# Designing a minibinder against a dioxygenase beta subunit

The target is the beta subunit of an aromatic-ring-hydroxylating dioxygenase from Sphingomonadaceae. The binding site combines a helix, a neighbouring strand and several loops.

Target sequence: MNDQMAQRVDRFNALYGFYIDEKLEKWSSLFSEQCEYRITSKQNELTGLPAGFLFFESRDAMDDRVASLLHSNIYPEMALRHINAPCIITEITDGVIHASSNFVVFETRSQSDVFPYAAGRYIDELIENRDSGFEIRKRVCVIDNDIVRTLMAMPL

The starting design is a 92-residue minibinder that meets this site mainly through its first and fourth helices.

Starting sequence: MKKKKKKKKRRIFNEAYEEEILYLMIIAKKKGKKVSKEEAWKLLDEIIDLAEEVLENGEDPQEVVEYLVKKHGYKKDHVRNLLYQALYILLR

All structures and binding effects described here come from prediction, and none has been measured. Each mutant is compared with the baseline, the best design up to that point. Replacements always refer to the binder.

## The two contact helices

What happens when E15T and E20L in helix 1 join H78N and R80E in helix 4? Predicted affinity decreases, and the starting design stays. In that design, binder Glu20 and Arg80 form salt bridges with target Arg65 and Glu57, binder His78 hydrogen-bonds to target Asp64, and binder Glu15 grazes target Thr150. The mutant has no reliable pose, so the loss of charge pairing is only a possible explanation.

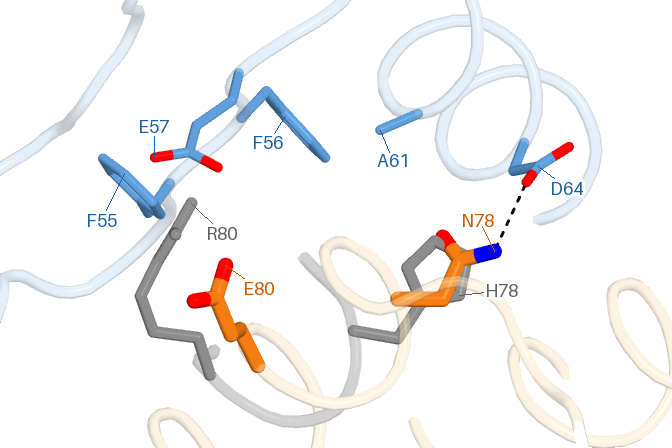
R80E and H78N near target Phe55, Glu57 and Asp64, with old side chains gray, new ones orange and target residues blue. Throughout, dashed lines are the polar contacts of just the one model drawn; the text counts only contacts that most of the models share.

How does the binder respond to A16F, Y23F and I26F in helix 1, with Y84N in helix 4? Predicted affinity increases greatly, and this mutant becomes the baseline. Binder Phe26 extends beyond isoleucine's contact with target Ser68 to reach Ala67 and His71. Binder Phe23 keeps tyrosine's packing on target Asp64, Arg65 and Ser68, while the new Phe16 only brushes the target.

At binder position 84, asparagine gives up some of tyrosine's packing but hydrogen-bonds to the backbone of target Pro50, and its own backbone bonds to that of target Gly52. Broader packing and new hydrogen bonds may both help, though no replacement is tested alone.

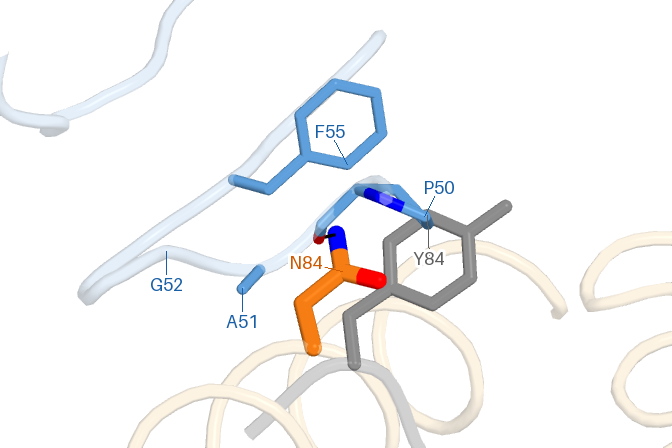
Y84N beside target Pro50, Ala51, Gly52 and Phe55.

## Helix 4 along the target strand

What does D77Q do near the start of helix 4? Predicted affinity is essentially unchanged, and the baseline stays. Binder Asp77 hydrogen-bonds to target Ser58 and the Glu57 backbone, but lies close to Glu57's negative charge. Glutamine removes both the repulsion and the bonds while still packing on target Glu57 and Ala61, so the effects may cancel.

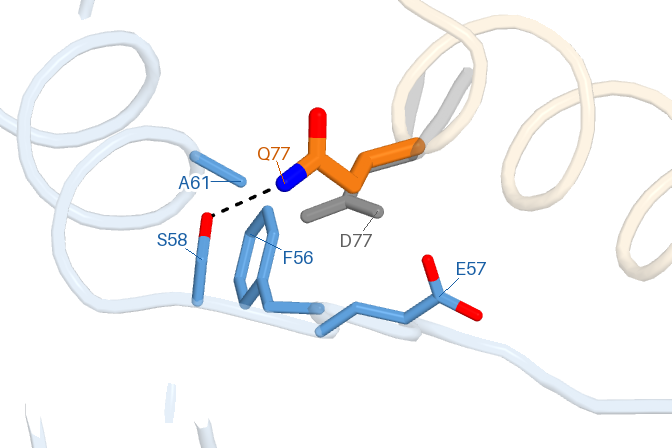
D77Q with target Phe56, Glu57, Ser58 and Ala61.

And N81D, one turn further along? It makes little difference to predicted affinity and is not kept. Like asparagine, the aspartate packs on target Leu54 and bonds to the Phe55 backbone. It adds a salt bridge with target Arg65, while the one between binder Lys30 and target Asp64 disappears. A new charge pair need not bring a net gain.

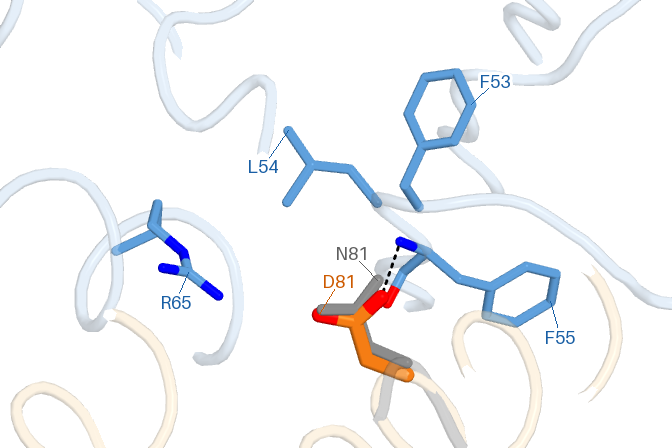
N81D with target Leu54, Phe55 and Arg65.

## The target helix and its flanking loops

What comes of F26I and I27M in helix 1, L55Y in helix 2 and P61N in helix 3? Predicted affinity decreases sharply, so the baseline stands. No dependable pose emerges. The mutant removes binder Phe26's ring from the target helix and binder Pro61 from against target Pro50, either of which could matter. Binder Ile27 and Leu55 have only marginal contacts to lose.

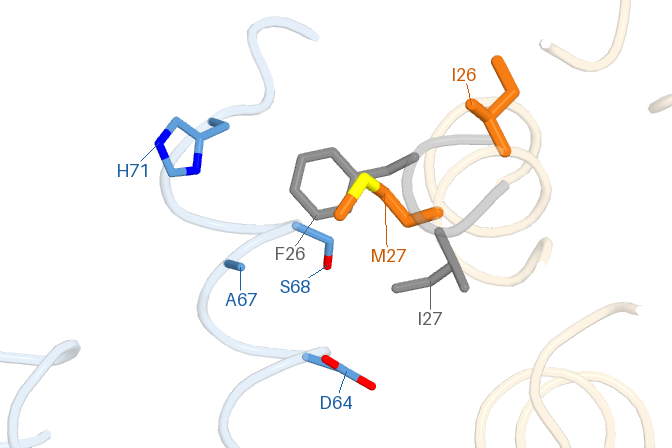
F26I and I27M near target Asp64, Ala67, Ser68 and His71.

How does K30Y in helix 1 fare on its own? There is a large decrease in predicted affinity, and lysine stays. Binder Lys30 pairs with target Asp64, whereas tyrosine finds no stable partner. The pose shifts, and the binder loses Glu20's salt bridge to target Arg65 and Phe23's packing on target Asp64. A rigid, uncharged ring appears to suit this spot poorly.

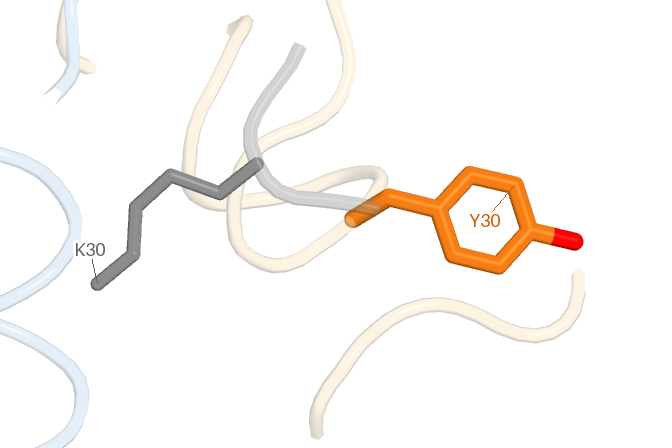
K30Y, with the old binder laid onto the new pose and no target residue close enough to draw.

What about E20P, F23E and K30T in helix 1, plus L91Q in helix 4? Predicted affinity decreases steeply, and the mutant is dropped. Without a trustworthy pose, the reasons are inferred. The replacements remove the side chains that pair with target Arg65 and Asp64, put an acid where binder Phe23 packs against Asp64, and make the residue on target Thr47 polar. Proline may also disrupt helix 1.

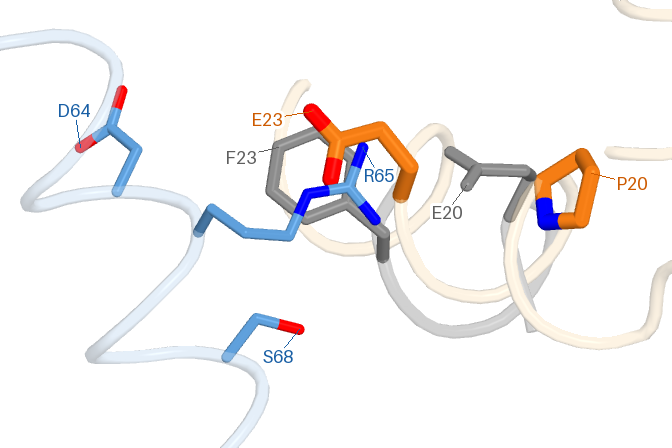
F23E and E20P laid onto the earlier design's pose, near target Asp64, Arg65 and Ser68.

What follows from combining E19I, F23W, P61Y and R80E, across helices 1, 3 and 4? Predicted affinity decreases, leaving the baseline in place. Binder Ile19 trades glutamate's contact with target Ile74 for Tyr75 and Ala153. Binder Trp23 reaches target Phe56 but leaves Asp64, and binder Tyr61 still rests on target Pro50. Binder Glu80 turns the salt bridge with target Glu57 into a meeting of like charges, a plausible cost that is not isolated here.

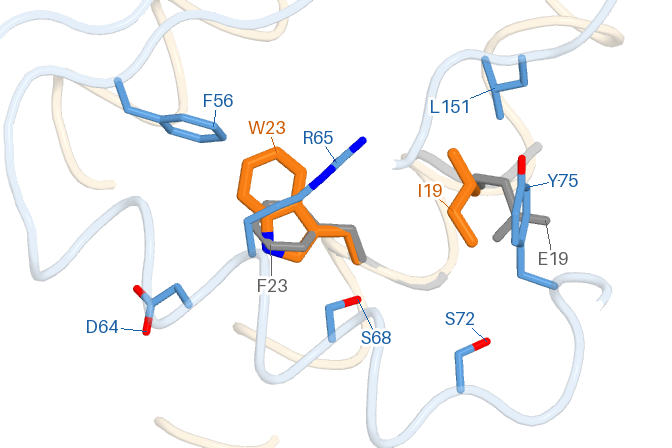
E19I and F23W with target Phe56, Asp64, Arg65, Ser68, Tyr75 and Leu151.

Where do F16W, E20G and F26P in helix 1, with L87H in helix 4, lead? They bring a large decrease in predicted affinity and are discarded. The complex cannot be modelled with confidence. Binder Glu20's salt bridge and Phe26's ring are gone, and a more polar residue replaces binder Leu87 against target Pro50 and Ala51. Glycine and proline both tend to destabilize helices, so the binder's fold may suffer too.

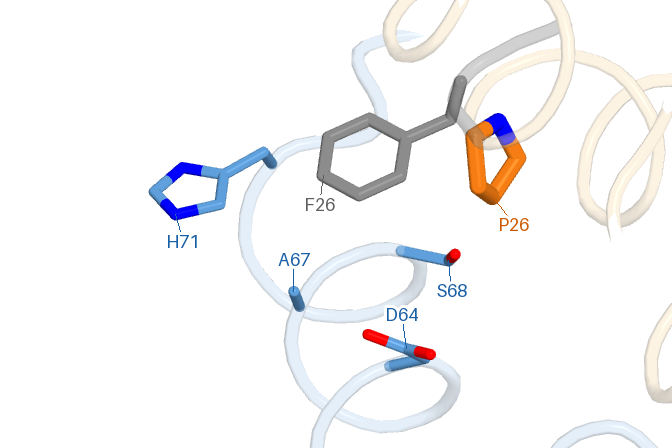
F26P near target Asp64, Ala67, Ser68 and His71.

What is the effect of E19N alone, in helix 1? Predicted affinity increases, giving a new baseline. Glutamate packs on target Ile74 and Leu151, while asparagine touches Ile74 and Tyr75. Binder Phe16, Leu22 and Phe26 also gain packing on target Arg149, Ile74 and Ser72, respectively. The shorter side chain may let the helix settle against these loops.

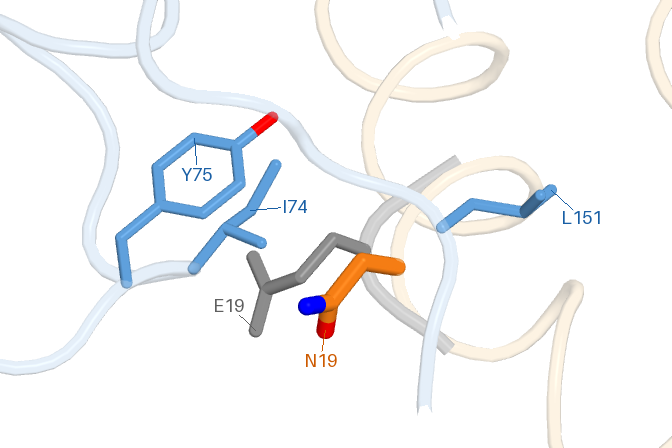
E19N with target Ile74, Tyr75 and Leu151.

How does K30R compare, further along that helix? It increases predicted affinity and is carried forward. Binder Arg30 packs on target Ala67 instead of making lysine's salt bridge with target Asp64, so that bridge is not essential. Given the tyrosine result, a long, flexible, positive side chain seems to suit the position, although the contacts do not fully explain arginine's advantage.

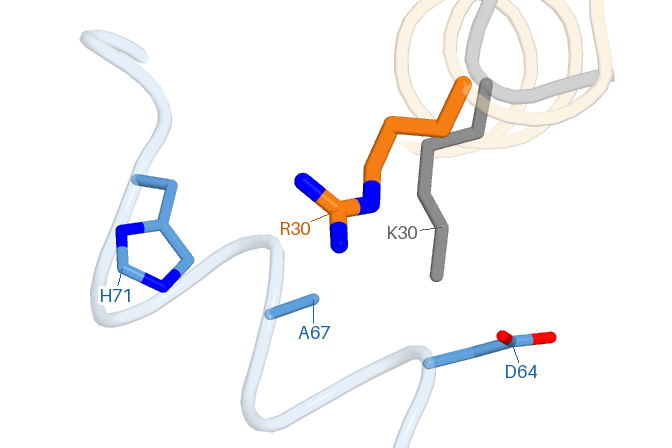
K30R with target Asp64, Ala67 and His71.

## The strand edge and the rim of the site

What do Y17F in helix 1 and D77N, H78I and R80L in helix 4 do together? Predicted affinity increases, and all four enter the baseline. Binder Asn77 sheds aspartate's repulsion with target Glu57 and hydrogen-bonds to the backbone of target Phe55 and Glu57. Binder Leu80 packs on those same residues, without arginine's salt bridge. Binder positions 17 and 78 lose their steady contacts, including histidine's bond to target Asp64. Neutral side chains may fit this strand edge better, but the credit belongs to the group.

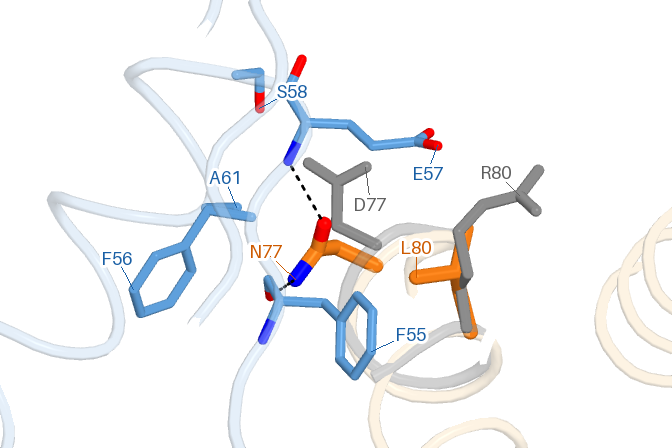
D77N and R80L with target Phe55, Phe56, Glu57, Ser58 and Ala61.

What results from F16I in helix 1 with N77D, N84Y and Q85A in helix 4? Predicted affinity decreases greatly, and none is kept. Binder Phe16 by now covers target Val148, Thr150 and Leu151, of which isoleucine retains only Leu151. The helix 4 replacements remove hydrogen bonds from binder Asn77 to target Phe55 and Glu57, from Asn84 to target Pro50, and from Gln85 to target Phe53. All these bonds involve the target's backbone, suggesting that they matter collectively. Binder Asp77 also sits near the like charge of target Asp64.

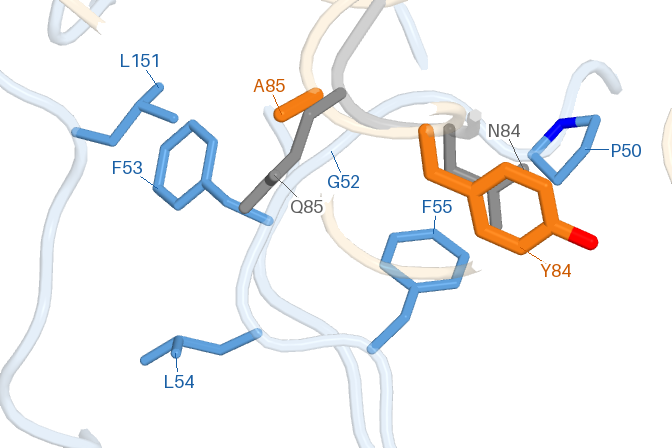
N84Y and Q85A with target Pro50, Gly52, Phe53, Phe55 and Leu151.

How does L55R in helix 2 affect the complex? Predicted affinity holds about level, and leucine stays. Both side chains merely skim target Leu49, which probably explains why such different chemistry is tolerated.

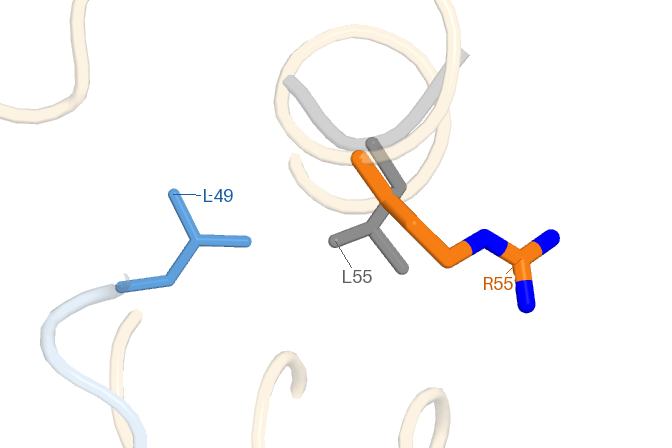
L55R beside target Leu49.

What about Y88T, toward the end of helix 4? It decreases predicted affinity, so tyrosine is retained. Binder Tyr88 spans target Ala51, Gly52, Phe53 and Val148, and hydrogen-bonds to the Val148 backbone. Threonine bonds to the Gly52 backbone and still touches Phe53, but loses Ala51 and Val148. It is apparently too short to bridge the two loops.

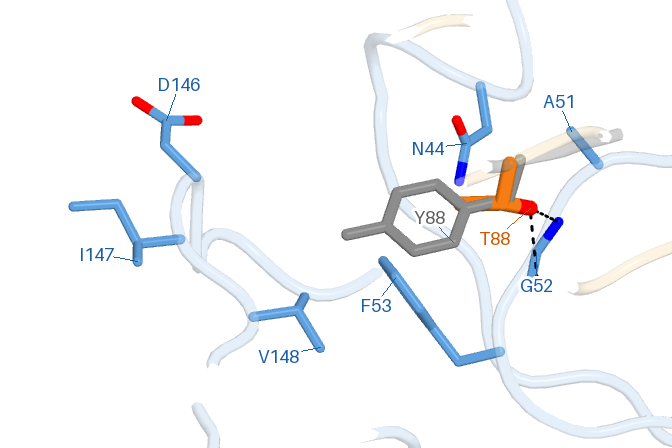
Y88T with target Ala51, Gly52, Phe53 and Val148.

What does N19D do, back in helix 1? Predicted affinity scarcely moves, and asparagine remains. Both side chains pack on target Ile74. Since aspartate matches asparagine, which outperforms glutamate, length seems to matter more than charge here.

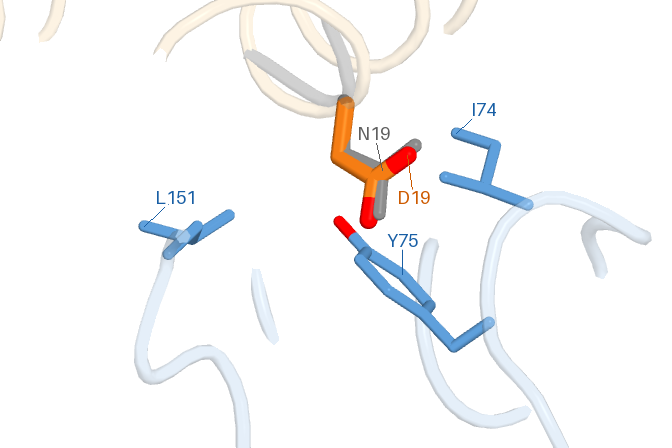
N19D with target Ile74, Tyr75 and Leu151.

## What the target wants

The best design carries A16F, Y17F, E19N, Y23F, I26F, K30R, D77N, H78I, R80L and Y84N. Its predicted affinity is far higher than the starting design's, and its interface is modelled with confidence.

Final sequence: MKKKKKKKKRRIFNEFFENEILFLMFIAKRKGKKVSKEEAWKLLDEIIDLAEEVLENGEDPQEVVEYLVKKHGYKKNIVLNLLNQALYILLR

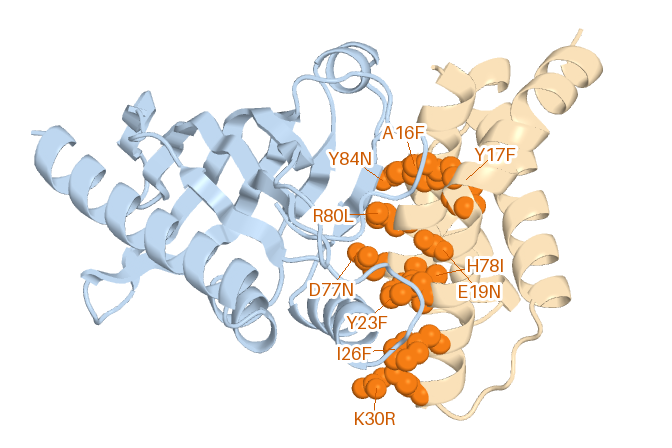
The final complex, with the target pale blue, the binder pale orange and side chains that differ from the start shown as orange spheres.

On binder helix 1, the predictions favor phenylalanines at 23 and 26 against the target helix, and at 16 against the loop around target Leu151. They favor a short polar residue at 19, arginine at 30, and keeping Glu20 opposite target Arg65.

On binder helix 4, they favor the amides Asn77, Asn81, Asn84 and Gln85, which hydrogen-bond to the target backbone from Pro50 to Glu57, though aspartate also serves at 81. Binder Leu80 and Leu87 supply packing, and Tyr88 bridges to target Val148.

The clearest things to avoid are tyrosine at binder position 30 and shortening Tyr88 to threonine, each of which lowers predicted affinity on its own. Glutamate at 80, and proline or glycine within helix 1, also look unfavorable, but that evidence, like the support for many of the favored residues, comes only from combined replacements.